# A nanobody against a bacterial PilZ domain-containing protein

The target's only tryptophan sits in a helix, where it meets a phenylalanine from the nanobody. The site continues across neighbouring strands that carry both hydrophobic and charged side chains. The target is a bacterial PilZ domain-containing protein, and this sequence may be just one domain of it. All structures and binding effects here are model predictions, and experiments could show otherwise.

Target sequence: MHFVKLRLRHNSIRMRLTRPEVEALASGTAVEESVAFGPGAEAVLAYGIECSDEASAADARFAGNRVVVSLPRTAAVHWAAGDEVSIEFTKMVGDGAELRVLIEKDFACLNPRRGEDEADMFPNPNAGTEC

Starting nanobody: QVQLVESGGGLVQAGGSLRLSCAASGRTFLINYMGWFRQAPGKERDIVAAIQIADGNTYYADSVKGRFTISRDNAKNTVYLQMNSLKPEDTAVYYCNAQRLTFSGGSGRHSWGQGTQVTVSS

Computed backbone of the complex, before any changes:
């Protein structure tokens, strides 16, 4: 089972998608996950990514406890078919501040995750795809 | 790649008006926001105004609020800067700017025009 990964840090969003999720996105299927902190809809955080033909630009929105990244379909299809690992953009969020958004492909690791890698706390800069 | 072409600069008396245009071409679906920066002689290039393409939200520097209006024509991929009540301190080269979505962490997230001179005489 594959689930989109989300990282929030210092006014930035990173989402990491598996190959099936990237293919689903490019075909027009939204990819979404949720985290429940308690009962009731107000205690559930949803996050995901979608694309559409109507989107004129990349965007990131938060409303109704949902974090949604949206892409123009052309950008999503290009990315899914190509070799580029990531998509990056920024959004103005007021007072000169920007929200940074990074979308990455989550490749299978050439070096499977082990406690040794986690104990190091830094990725090997010369490794291929890492977990 | 995105190309930006400015027009509409010139010489105007204080209190007058000018309208700048910036037309975007190329892979315009990559553009997330467009805006205007200006650079006076001996000064740094400063933001003047910007418009977010996705939702139309705007930003203005304090020095131009109430005098300048940024707008866009989505069908033509063009943004405009209406500059009213011009002052001598508005004299600068005005640059169109577009911030772009990029792939694989590429550098150069901004595209710039060549600039258009605005001169406000007293």
């Amino acid at each position: 089972m594959h689930f989109v990964k989300l990282r929030l840090r210092h006014n930035s969003i990173r989402m990491r998608l598996t190959r099936p999720e990237v293919e689903a996105l490019a075909s027009g299927t939204a990819v979404e996950e949720s985290v429940a902190f308690g009962p009731g809809a107000e205690a559930v955080l949803a996050y995901g990514i979608e694309c559409s033909d109507e989107a004129s630009a990349a965007d990131a929105r938060f409303a109704g406890n949902r974090v949604v990244v949206s892409l123009p379909r052309t950008a999503a299809v290009h990315w899914a078919a190509g070799d580029e690992v990531s998509i990056e953009f920024t959004k103005m969020v007021g007072d000169g501040a920007e929200l940074r958004v990074l979308i990455e492909k989550d490749f299978a690791c050439l070096n499977p995750r082990r406690g040794e890698d986690e104990a190091d706390m830094f990725p090997n800069p010369n490794a291929g795809t890492e977990c | 790649q995105v190309q930006l072409v400015e027009s509409g600069g010139g010489l105007v008396q204080a209190g007058g008006s000018l309208r700048l245009s910036c037309a975007a071409s190329g892979r315009t679906f990559l553009i997330n926001y467009m805006g205007w920066f200006r650079q006076a002689p001996g000064k740094e290039r400063d933001i003047v105004a910007a418009i977010q393409i996705a939702d139309g939200n705007t930003y203005y520097a304090d020095s131009v609020k109430g005098r300048f209006t940024i707008s866009r024509d989505n069908a033509k991929n063009t943004v405009y800067l209406q500059m009213n009540s011009l002052k001598p301190e508005d004299t600068a080269v005005y640059y169109c700017n577009a911030q772009r979505l990029t792939f694989s962490g590429g550098s150069g997230r901004h595209s710039w025009g060549q600039g258009t001179q605005v001169t406000v005489s007293s």

Numbering runs sequentially along each chain and follows no antibody scheme. At the start, the binder's CDR3 places F103 against target W79 and pairs its backbone with target S86 and E88. CDR1 and CDR2 reach target T74, A75 and the stretch from F89 to M92. Each trial makes swaps in the working design, the best so far, and is compared with it.

## 1. N32W/S104K

The N32W/S104K variant is predicted to show weaker binding than the starting design, which is kept. Binder N32 packs against target F89, while S104 hydrogen-bonds to V85 and S86. Both replacements are much larger and may crowd the interface, but the variant has no reliable pose to confirm this.

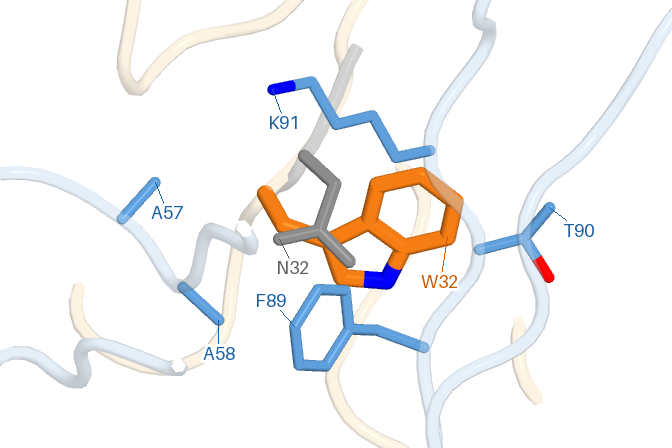
N32W near target A58, F89 and T90, with the old side chain gray, the new one orange and target residues blue. Each close-up shows one of several predicted models, with close polar atoms joined by dashes; a bond that most other predictions lack is treated as absent in the text.

## 2. F29Y/Q52N

F29Y/Q52N is expected to raise affinity for the target, and both swaps enter the working design. In CDR1, Y29 keeps the ring's packing on target T74 and A75 and adds P72, a proline that suits an aromatic partner. In CDR2, the shorter N52 only grazes target K91 and gives up a hydrogen bond to the M92 backbone. Binder Y33 takes over both roles, losing its bond to target E98. Either swap could account for the gain.

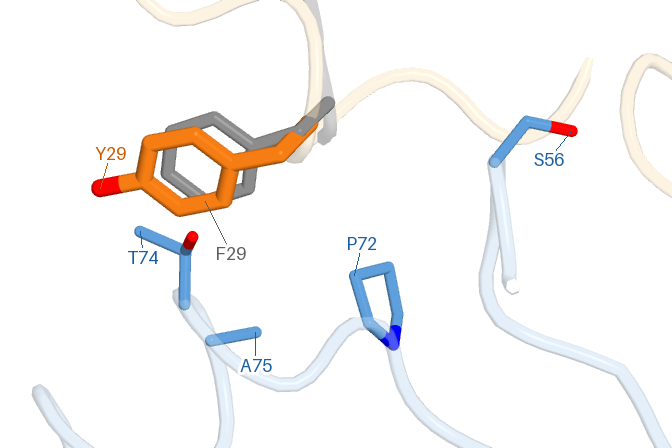
F29Y beside target P72, T74 and A75.

## 3. Y29S/Q99I

If Y29S/Q99I is made, the binder is predicted to bind far worse, so the pair is dropped. No dependable pose emerges. Serine is probably too small to cover target P72, T74 and A75, and isoleucine cannot reproduce the hydrogen bond from binder Q99 to target T90.

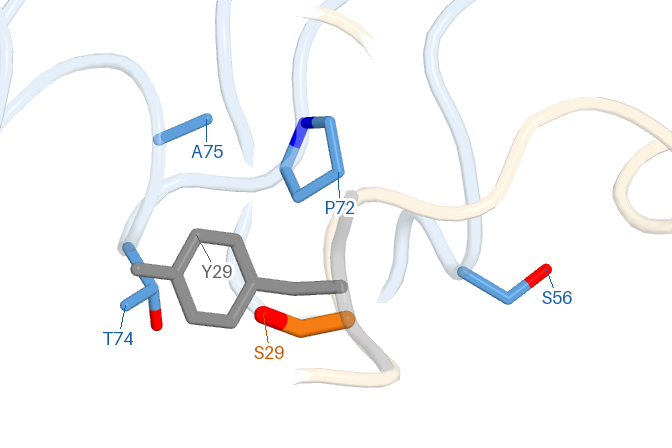
Y29S, laid onto the earlier design's pose, near target P72, T74 and A75.

## 4. N32Q/T102R

With N32Q/T102R, the modelled interaction is favoured, and both swaps carry forward. Binder Q32 trades asparagine's hydrogen bond to the target T90 backbone for one to the A58 backbone, and packs against A58 and F89. In CDR3, R102 preserves the backbone pairing with target E88 and adds a salt bridge to its side chain. Longer reach and complementary charge may both contribute.

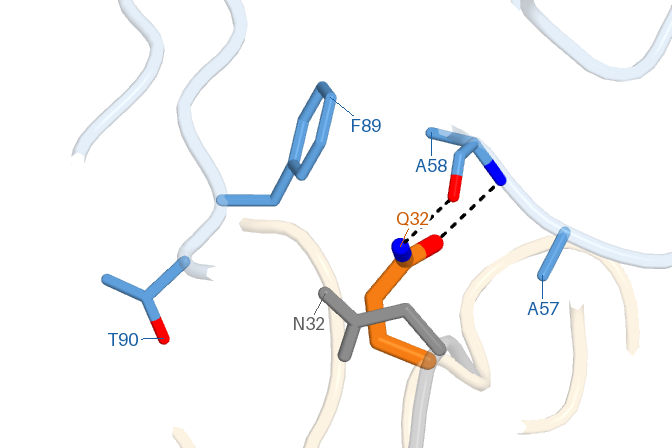
N32Q among target A57, A58, F89 and T90.

## 5. Y29L/R102Q

The Y29L/R102Q variant is predicted to show weaker binding than the working design, and is set aside. Binder L29 has no lasting hold on the target, although neighbouring L30 moves onto P72 and A75. Neutral Q102 retains the backbone pairing with target E88 but loses the salt bridge. Leucine packing apparently does not make up for the missing ring and charge together.

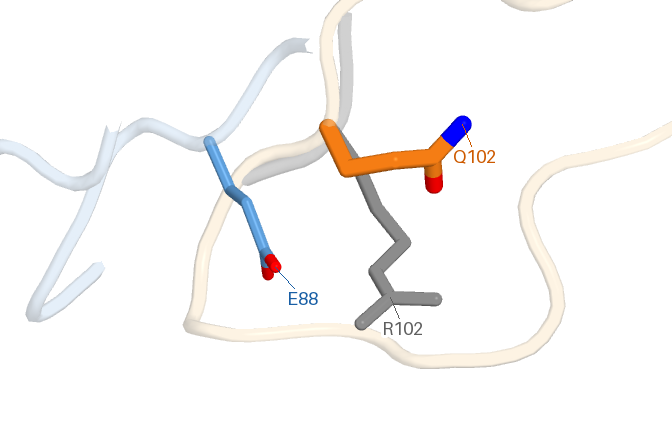
R102Q next to target E88.

## 6. Y29A/R109P

Y29A/R109P is expected to lower affinity sharply and is not kept. Binder A29 leaves the patch formed by target P72, T74 and A75, and only brushes S56. Proline at CDR3 position 109 removes the binder's other salt bridge to target E88, and may also constrain the loop.

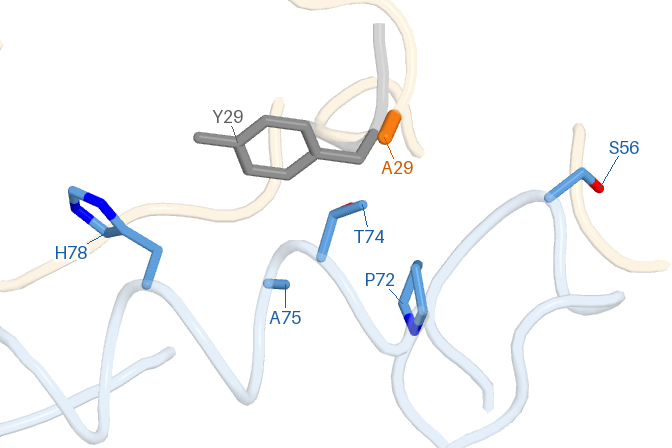
Y29A near target S56, P72, T74 and A75.

## 7. Y29Q/R109H

If Y29Q/R109H is made, predicted binding is much worse, and the working design stands. Binder Q29 merely skims target S56, P72 and T74, probably because a flexible amide is a poor substitute for a broad ring. H109, shorter than arginine and mostly uncharged, loses the salt bridge to target E88.

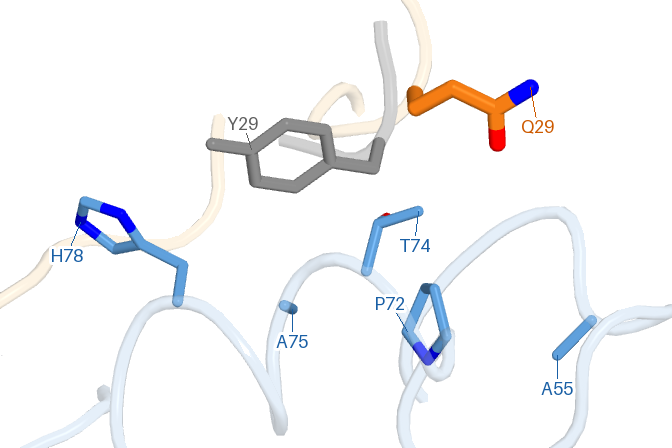
Y29Q beside target P72, T74 and A75.

## 8. Y29Q/S104L

With Y29Q/S104L, the computed interaction is strongly disfavoured, and neither swap stays. The variant has no trustworthy pose. Besides the loss of the ring at binder position 29, leucine removes the hydroxyl that bonds to the backbone of target V85 and S86. Its bulk may also obstruct the pairing between the chains.

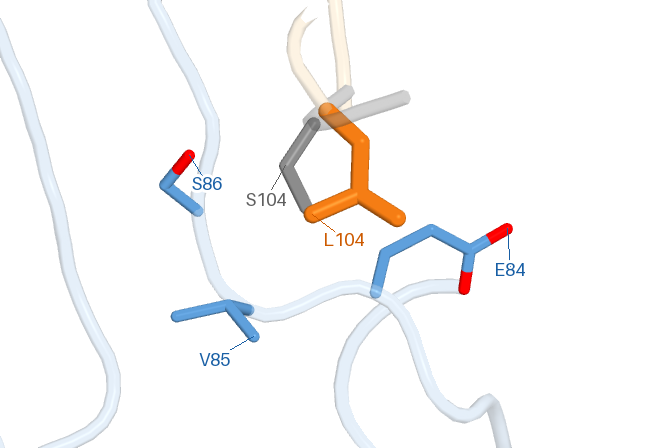
S104L against target E84, V85 and S86.

## 9. Y29F/D55G

The Y29F/D55G variant is predicted to show far weaker binding, and is discarded. Binder F29 still rests on target T74 and A75 but misses P72. In CDR2, G55 loses the salt bridge to target K91, while also removing a negative charge close to target D59. Glycine could loosen the loop, but these contacts do not clearly explain so large a drop.

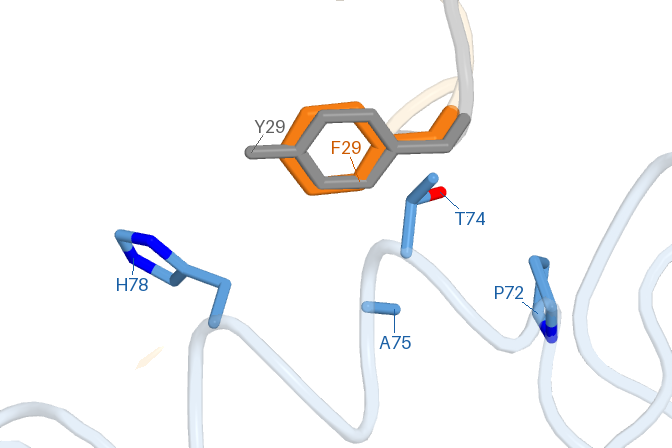
Y29F near target P72, T74 and A75.

## 10. L101F/R102Y

L101F/R102Y is expected to reduce affinity greatly, so the working design is unchanged. Binder L101 packs on target I87, and R102 forms a salt bridge with E88. The two rings remove that charge and may not fit along the strand, though the variant's pose is too uncertain to tell.

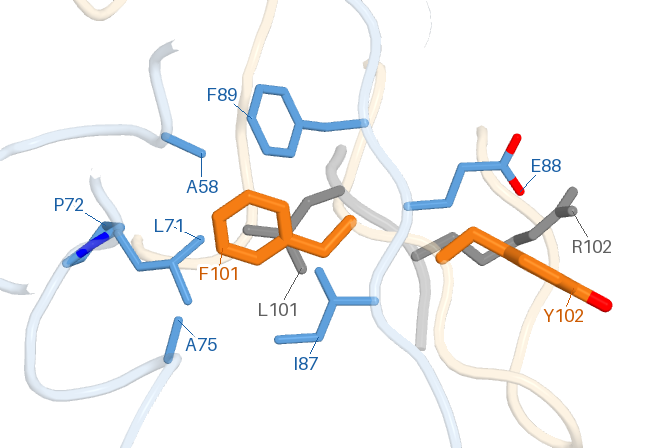
L101F/R102Y near target I87, E88 and F89.

## 11. Y33N/R102N

If Y33N/R102N is made, the binder is predicted to bind worse, and the pair is left out. Binder N33 still touches target M92 but loses the packing on K91, and its hydrogen bond shifts from the M92 backbone to that of T90. Binder Q99 loses its own bond to T90. N102 keeps only the backbone pairing with target E88, so lost packing and lost charge are both plausible causes.

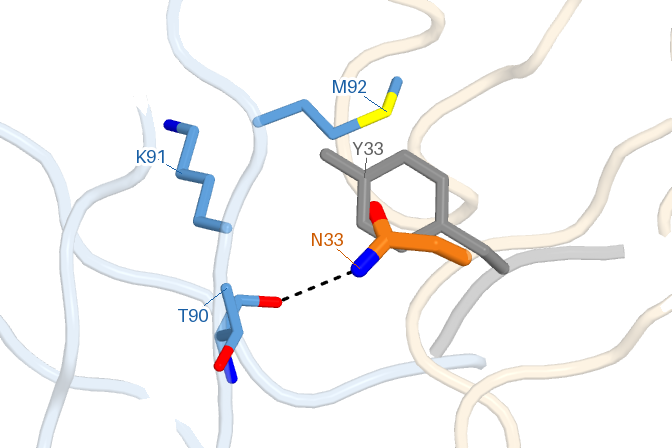
Y33N beside target T90, K91 and M92.

## 12. I53L/L101N

With I53L/L101N, the modelled interaction is heavily disfavoured, and both swaps are dropped. No convincing pose is found. Leucine changes the branching of binder I53, which packs on target S56 and A57. Asparagine puts a polar group where L101 meets target I87, probably a poor match for that hydrophobic side chain.

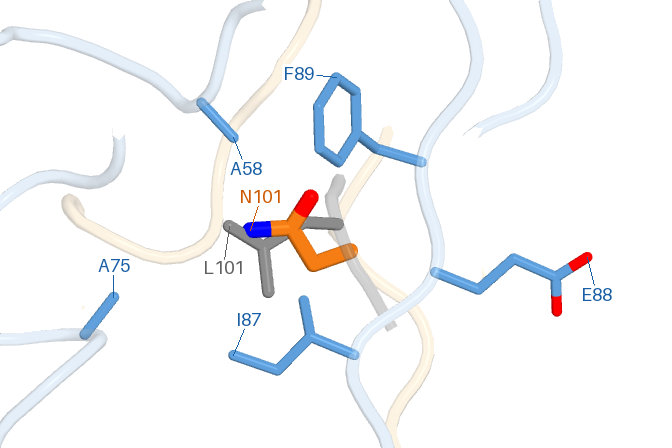
L101N near target I87, E88 and F89.

## 13. I31Y/S104G

The I31Y/S104G variant is predicted to show much weaker binding, and is not adopted. Binder Y31, like the isoleucine it replaces, only grazes target S56 and A57. G104 retains backbone pairing with target S86 but loses serine's packing and side-chain hydrogen bonds, and may make CDR3 more flexible. Elsewhere, binder D55 loses its salt bridge to target K91, while R109 gains one to E98.

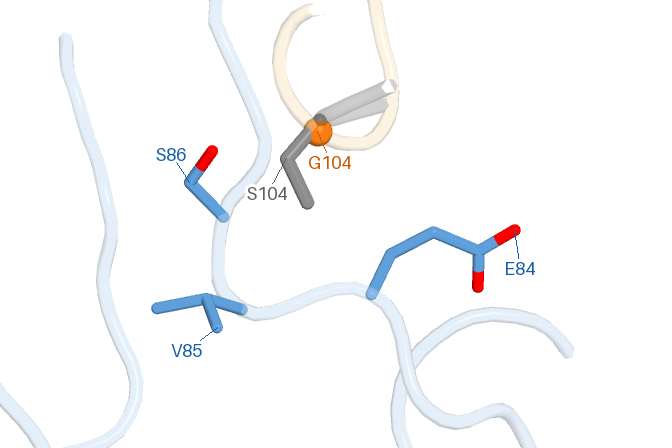
S104G alongside target E84, V85 and S86.

## 14. I53L/S104A

I53L/S104A is expected to lower affinity and is not retained. Binder L53 exchanges packing on target S56 and A57 for a backbone hydrogen bond to S56, and the bridge from D55 to target K91 disappears. A104 keeps backbone bonds to target S86 and touches E84, but lacks serine's hydroxyl. Since L53 can occupy a pose here, N101 is the likelier source of trouble in trial 12.

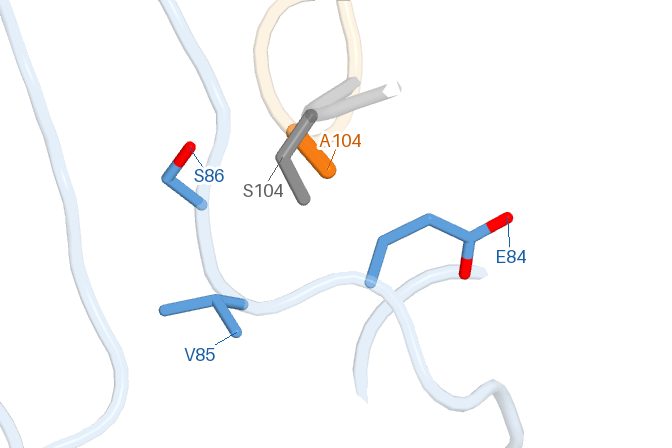
S104A alongside target E84, V85 and S86.

## 15. Q99R/R100L

If Q99R/R100L is made, the binder is predicted to bind better, and both swaps join the working design. In CDR3, R99 keeps the hydrogen bond to target T90 and adds a salt bridge to E98. Position 100 has no persistent target contact as either arginine or leucine. The new bridge is the visible explanation, although L100 may act through the loop's shape.

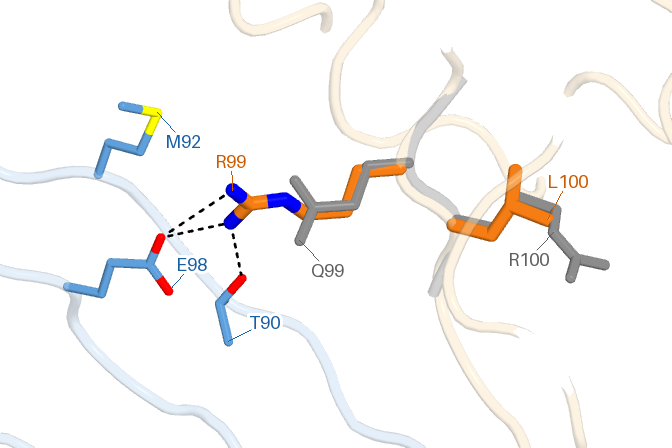
Q99R/R100L near target T90, M92 and E98.

## The resulting design

The best design overall carries F29Y/N32Q/Q52N/Q99R/R100L/T102R. It is predicted to bind far better than the start, with a confidently modelled interface.

Final nanobody: QVQLVESGGGLVQAGGSLRLSCAASGRTYLIQYMGWFRQAPGKERDIVAAINIADGNTYYADSVKGRFTISRDNAKNTVYLQMNSLKPEDTAVYYCNARLLRFSGGSGRHSWGQGTQVTVSS

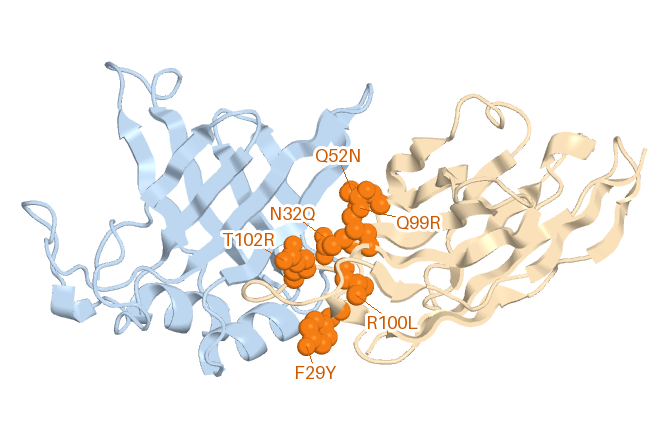
The whole final complex, with the target pale blue, the binder pale orange and side chains that differ from the start as orange spheres.

## What this target wants

The predictions favour a CDR3 that pairs its backbone with target S86 and E88 and offers arginines to the acidic residues: R102 to E88 and R99 to E98. Binder L101 supplies aliphatic packing on target I87, and S104 supplies a small hydroxyl beside V85 and S86. Binder F103, never varied, lies against target A75, H78, W79, E84 and I87.

In CDR1, they favour tyrosine at 29 over target T74 and A75, glutamine at 32 reaching A58 and F89, and tyrosine at 33 against K91 and M92. In CDR2, they favour isoleucine at 53 on target S56 and A57.

Swaps to avoid, by these predictions, are those that remove the ring at binder position 29 or 33, replace L101 or S104, or give up R102 or R109. The same goes for D55G, although the bridges from D55 and R109 are absent from the final model. Every swap was tried with a partner, so these preferences for individual positions remain inferences.